The target is a Gfo/Idh/MocA family oxidoreductase from Varibaculum.

Target sequence: MLKFGLLGAGRIGHVHAKTLAANPDASLEVVFDIRQEAADELAKKYGGRGVTDEKEIWDNPDIDAVIIGSPTPLHVPHIIAAAKSGKAALCEKPVAMETAKVEELREALKGLDPTVMMGFNRRFDP

Starting nanobody, numbered sequentially along the chain: EVQLVESGGGVVQPGGSLRLSCAASGSIFSIYRAAWYRQAPGKQRELVALINNPGRSKSADSVKGRFTISRVNAKDTVYLQMNSLRPEDTALYYCYMYRIVRLRRDGYWGQGTLVTVSS

Co-folded model of the target and the binder:
């Protein structure tokens, strides 16, 4: 069973949390949003605990993977943080709006062994 | 292709200490996450402690403050330092190492090492 962290408790975060809750091979452990109430509401509905400090995900060795449902400017930083904390990342498209940001990601991932899934949820959501 | 060999188990009195070792072979140790599990007679296997690739660790509540997991990548080895041992810590202790491949845990178990805490 894979243990997930979720970055973002907005509309897209709720879609992903619902998909995780329907998958017997996955569990939602921690939900991050800068809004405590939003993180708590999603966690109460789909599982896990709500937090407002994303270090609660990065520093938690029990979490295997993250779903990145944050705003697009945060996708590259979040993918890098996941790779550096030893976690697989599932990221919404687009990964970035600019070619320079995509190149920054490639450079930051050199020497790491990340699993990154783009345009995700074919395994979790039709 | 990865083989795990545990050692360090044995018989110890309550309040004593043991250090378990798990040596890995056959692969790049540094990309694996590691854990110790235990199984007492008549109980399900339970997580004792885990340590991820960057070296952050967590111990189960039942052993928090008494057991510490650590890793030495240069030696391809994971350790479990067990202090203030109690009779309820008697179990077969298993090393487990894994990585995430295609959104699945791809891992290896050791054969286990027996720890008996008894007067």
């Amino acid at each position: 069973m894979l243990k997930f962290g979720l970055l973002g408790a907005g509309r897209i975060g709720h879609v992903h949390a619902k998909t995780l809750a329907a998958n017997p091979d996955a569990s939602l452990e921690v939900v991050f949003d800068i809004r405590q109430e939003a993180a708590d509401e999603l966690a109460k509905k789909y599982g896990g605990r709500g937090v407002t400090d994303e270090k609660e995900i990065w520093d938690n060795p029990d979490i295997d993977a993250v779903i990145i449902g944050s705003p697009t400017p945060l996708h590259v930083p979040h993918i890098i943080a996941a790779a550096k904390s030893g976690k697989a990342a599932l990221c919404e498209k687009p990964v970035a709006m600019e070619t320079a940001k995509v190149e920054e990601l490639r450079e930051a991932l050199k020497g790491l062994d990340p699993t990154v899934m783009m345009g995700f949820n074919r395994r979790f959501d039709p | 292709e990865v083989q795990l060999v545990e050692s360090g188990g044995g018989v110890v009195q309550p309040g004593g200490s043991l250090r378990l070792s798990c040596a890995a072979s056959g692969s790049i140790f540094s990309i694996y996450r590691a854990a110790w599990y235990r199984q007492a007679p008549g109980k399900q296997r339970e997580l004792v402690a885990l340590i991820n690739n960057p070296g952050r660790s967590k111990s189960a509540d039942s052993v928090k403050g008494r057991f510490t997991i650590s890793r030495v990548n240069a030696k391809d080895t994971v350790y479990l330092q067990m202090n203030s041992l109690r009779p309820e810590d008697t179990a077969l202790y298993y090393c487990y190492m894994y990585r995430i491949v295609r959104l699945r845990r791809d891992g290896y178990w050791g054969q286990g090492t027996l720890v008996t805490v008894s007067s």

All structures and binding effects described here are computed predictions, not measurements.

Q: How does the starting binder respond to P54H in CDR2 and L103Y in CDR3?

A: The mutant scores below it and has no reliable pose. P54 rests on target S85, and L103 on target L90 and F124. Either larger, more polar ring may fit poorly. The starting design remains the incumbent.

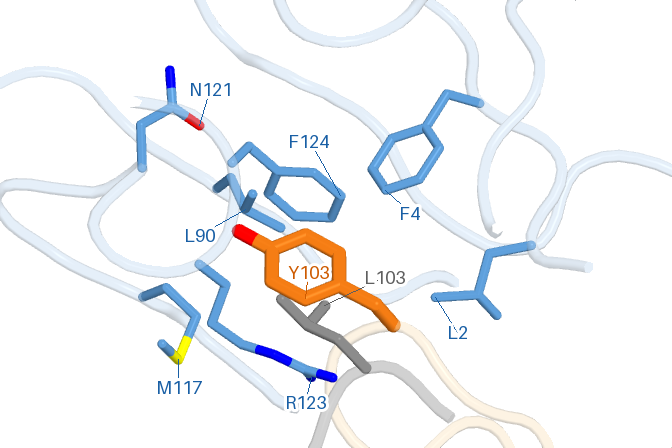
L103Y overlaid on the earlier pose near target L90 and F124, with the old side chain gray, the new one orange and target residues blue. Dashes in these pictures mark polar contacts in a single prediction; some don't hold up in repeat predictions, and the text doesn't count them.

Q: What about R33K in CDR1, P54V and R56N in CDR2, and I100V in CDR3?

A: The modelled interface improves, and all four are carried forward. K33 keeps the salt bridge to target D64 but hydrogen-bonds to the backbone of target I63 instead of D64 and G86. V54 still meets target S85, N56 trades a salt bridge with target D59 for packing on P61, and V100 retains target L2 and D64 while losing A88. Shorter side chains may sit more comfortably, but none can be credited alone.

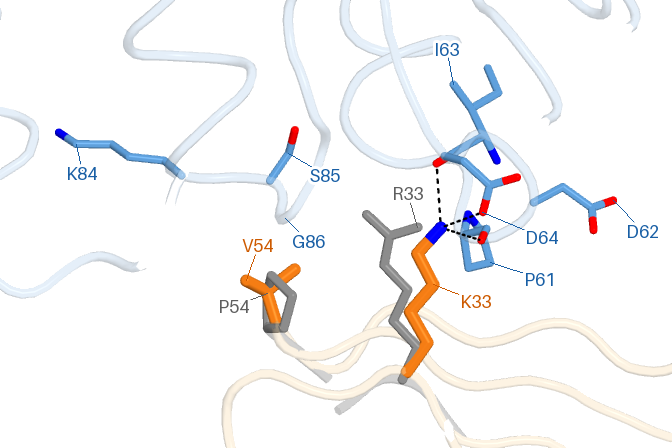
R33K and P54V with target I63, D64 and S85.

Q: What follows from I31L in CDR1, S57K in CDR2, and R102F and R104P in CDR3?

A: The mutant scores far below the incumbent, without a dependable pose. Binder I31 lies against target D113, while the other three make little or no contact. Proline's rigid backbone might distort CDR3.

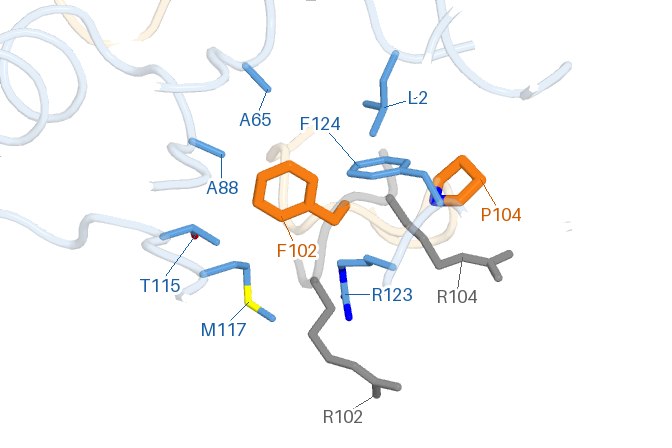
R102F and R104P near target L2 and F124.

Q: How do N56K and R104L fare?

A: The pair is predicted to be neutral and is not kept. K56 exchanges packing on target P61 for a salt bridge with D59, and L104 loses a faint contact with target L2. An exposed charge pair may add little, since water competes for both partners.

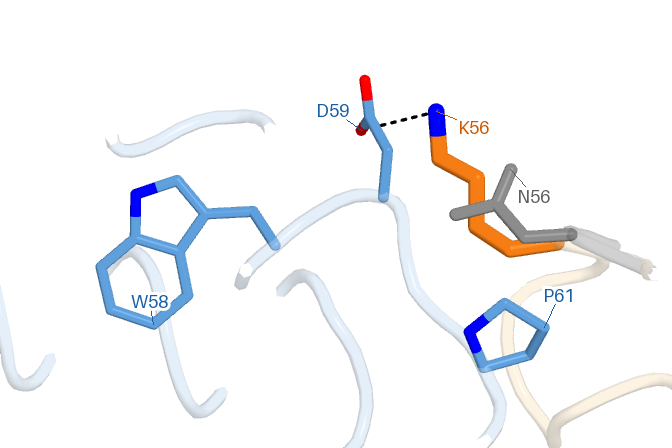
N56K with target D59 and P61.

Q: What happens with V54L and the CDR3 replacement R99G?

A: The modelled interface deteriorates sharply, leaving no trustworthy pose. Leucine may be too long where V54 meets target S85. Binder R99 has no stable target contact, but glycine could loosen its loop.

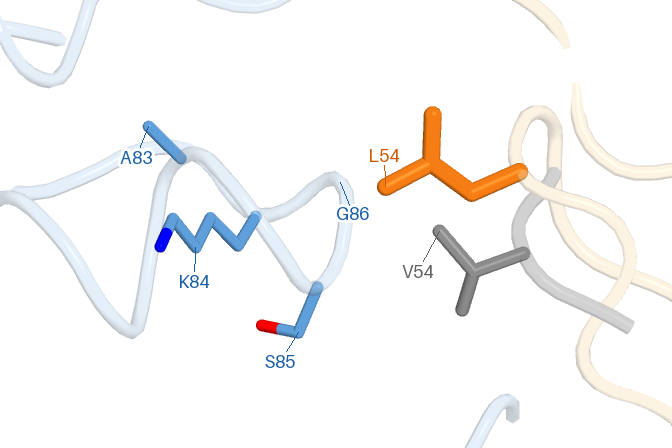
V54L beside target K84, S85 and G86.

Q: And I31L with K33I, both in CDR1?

A: This mutant is predicted to bind more weakly, and its placement is uncertain. Isoleucine can supply neither K33's salt bridge to target D64 nor its hydrogen bond to the I63 backbone, a plausible cause of the loss.

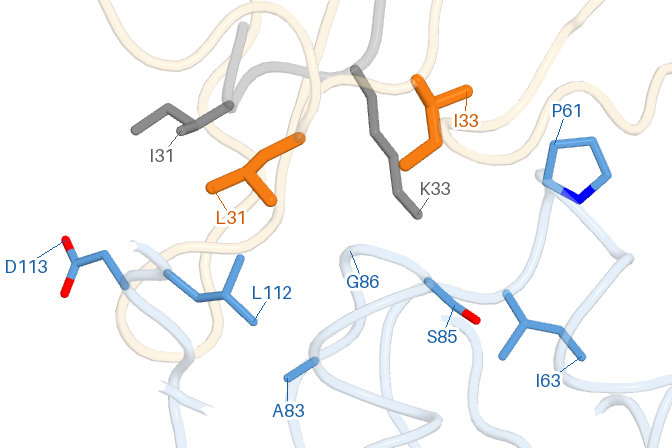
K33I and I31L with target I63 and D113.

Q: What if I31L accompanies N52D in CDR2?

A: The pair is predicted to be beneficial and joins the incumbent. L31 and D52 keep their predecessors' contacts, with target D113 and P61 respectively, while the unchanged binder K58 gains packing on target D62. CDR2 may settle a little differently. Leucine is evidently tolerated at 31, which points to its companions in the earlier losses.

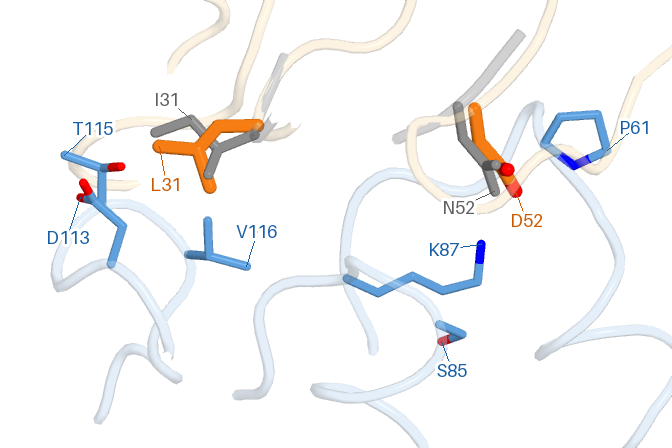
N52D and I31L with target P61 and D113.

Q: What is the effect of V54T with Y98R in CDR3?

A: The mutant scores far below the incumbent. T54 still touches target S85, and R98 turns tyrosine's hydrogen bond to target D64 into a salt bridge, so the contacts do not explain the drop. Losing the aromatic ring, or crowding positive charge near binder K33 and R105, might be costly.

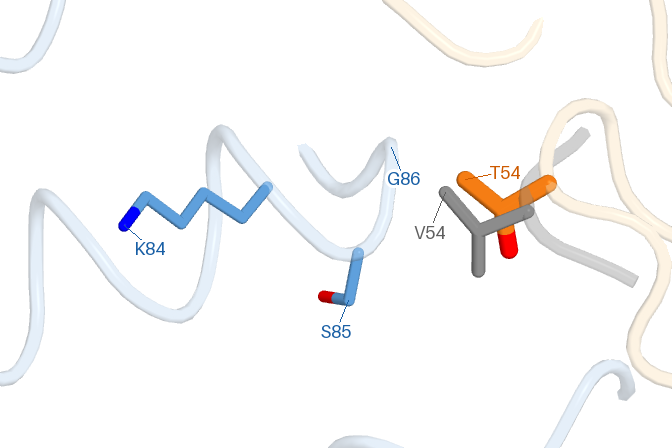
V54T beside target K84, S85 and G86.

Q: How does the binder take I28R in CDR1, N53D and S57E in CDR2, and R104E?

A: The set is predicted to be strongly deleterious, and no convincing pose emerges. The original residues at most graze the target. Three new acidic side chains may be repelled by a site containing target D59, D62 and D64.

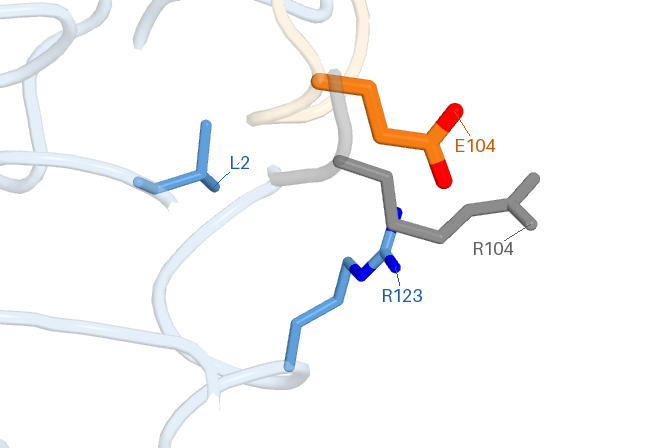
R104E near target L2 and R123.

Q: What comes of N53R with V54E?

A: The modelled interface deteriorates greatly, and the pose is unresolved. Binder N53 only brushes target S85 and G86, and V54 packs on S85. Long, charged side chains may be hard to accommodate so near the target's backbone.

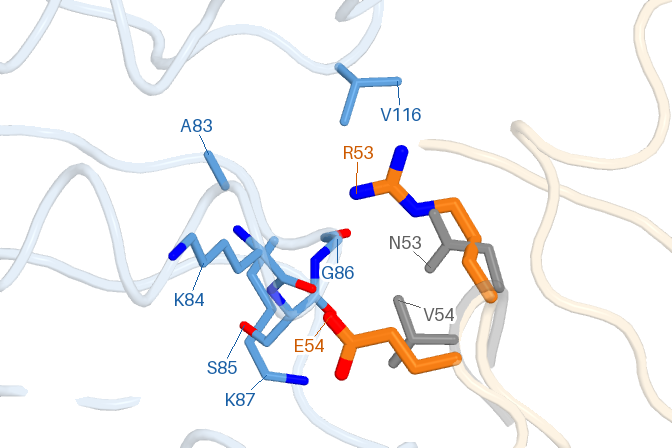
N53R and V54E overlaid on the earlier pose near target K84, S85, G86 and K87.

Q: How about N53T with R102N?

A: This mutant is predicted to bind more tightly and becomes the incumbent. T53 skims target S85 and G86 as asparagine did, and binder position 102 still has no lasting contact. The contacts leave the gain unexplained.

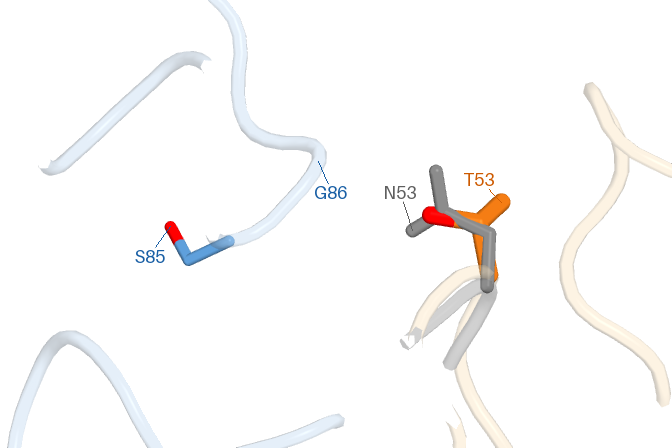
N53T beside target S85 and G86.

Q: What do T53S and V54S do?

A: The mutant scores below the incumbent. S53 keeps the faint contact with target S85 and G86, while S54 replaces packing on S85 with a hydrogen bond to the target K84 backbone. That bond may not repay the loss of valine's nonpolar surface.

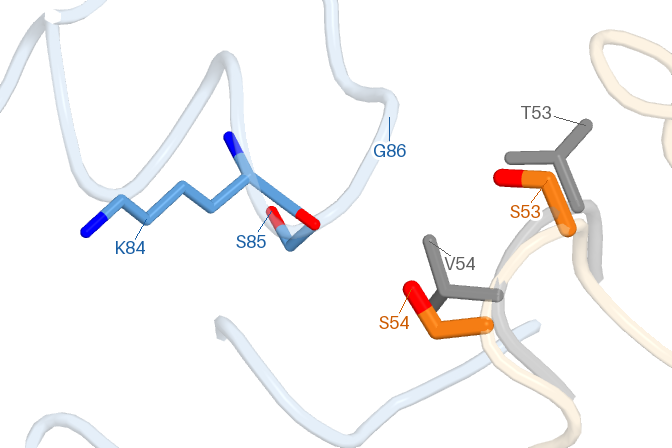
V54S and T53S with target K84, S85 and G86.

Q: What if K33R is paired with N56I?

A: The modelled interface deteriorates. R33 keeps lysine's current hydrogen bonds to the backbone of target P61 and I63 and adds G86, but loses the D64 salt bridge and approaches the positive target K87. I56 packs on target D59 and P61, as N56 now does, while binder K58 loses its packing on D62. Arginine did reach D64 in the starting design, so its fit seems to depend on its surroundings.

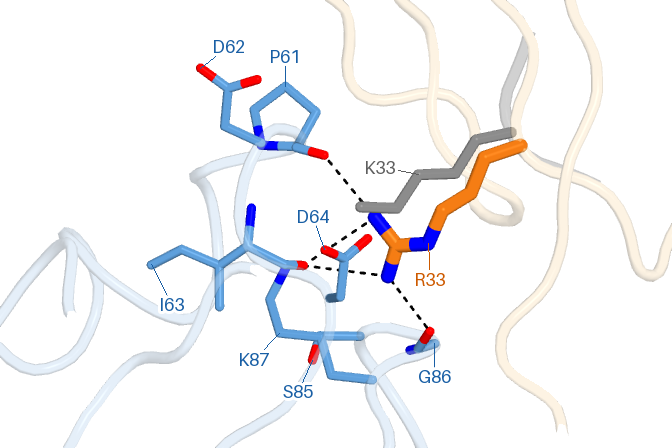
K33R with target P61, I63, D64, G86 and K87.

Q: Where do K33F and the CDR3 replacement R105Y lead?

A: Predicted binding is far weaker, with no settled pose. Both original residues form salt bridges with target D64, and R105 also hydrogen-bonds to the target M1 backbone. Uncharged rings probably leave that aspartate poorly compensated.

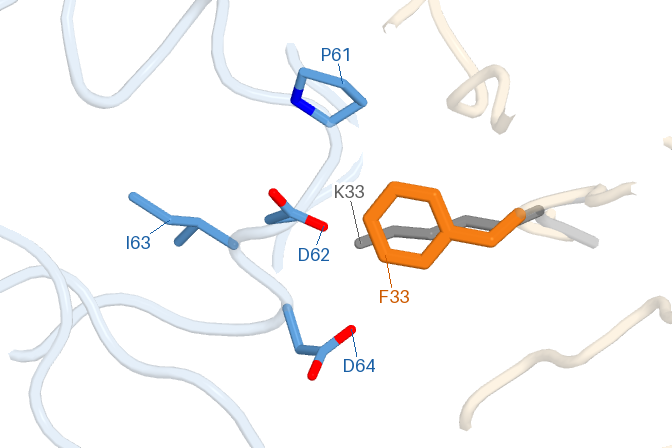
K33F overlaid on the earlier pose near target P61, I63 and D64.

Q: What results from K33Y, L50V and K58D in CDR2, and R99L?

A: The mutant scores far below the incumbent and cannot be placed reliably. Tyrosine removes the charge facing target D64, and valine shortens a side chain lying on target P61 and D62. Aspartate at 58 puts a like charge where lysine now forms a salt bridge with D62. Binder R99 only grazes target D113, so the other three are likelier causes.

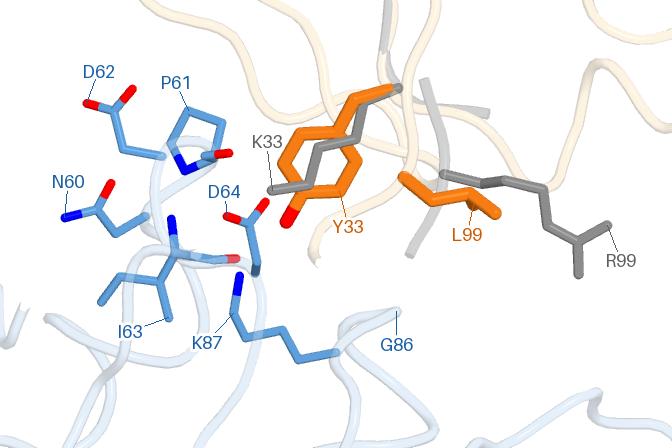
K33Y and R99L overlaid on the earlier pose near target P61, D62 and D64.

The best design carries I31L, R33K, N52D, N53T, P54V, R56N, I100V and R102N. It scores far above the starting binder, and its predicted interface is moderately confident.

Final sequence: EVQLVESGGGVVQPGGSLRLSCAASGSIFSLYKAAWYRQAPGKQRELVALIDTVGNSKSADSVKGRFTISRVNAKDTVYLQMNSLRPEDTALYYCYMYRVVNLRRDGYWGQGTLVTVSS

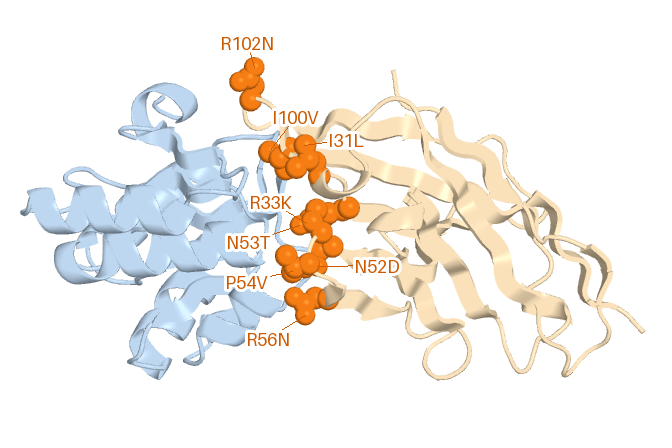
The final complex, with the target pale blue, the binder pale orange and side chains that differ from the start as orange spheres.

Every mutant combines replacements, so preferences at single positions are inferences. The predictions favor a binder that complements the target's acidic P61–D64 loop: K33 and R105 pair with D64, Y98 hydrogen-bonds to it, and K58 pairs with D62. Binder L50, D52 and N56 pack around target P61, with no apparent need for a positive charge at 56.

Around that loop, the predictions favor modest nonpolar side chains: V54 on target S85, V100 on target L2 and D64, L103 on target L2, L90 and F124, and L31 against target D113. They disfavor mutants that remove the charge at binder position 33, put bulky or polar residues at 54, add several acidic residues at once, or introduce glycine or proline into CDR3. A new salt bridge or hydrogen bond does not by itself ensure tighter predicted binding.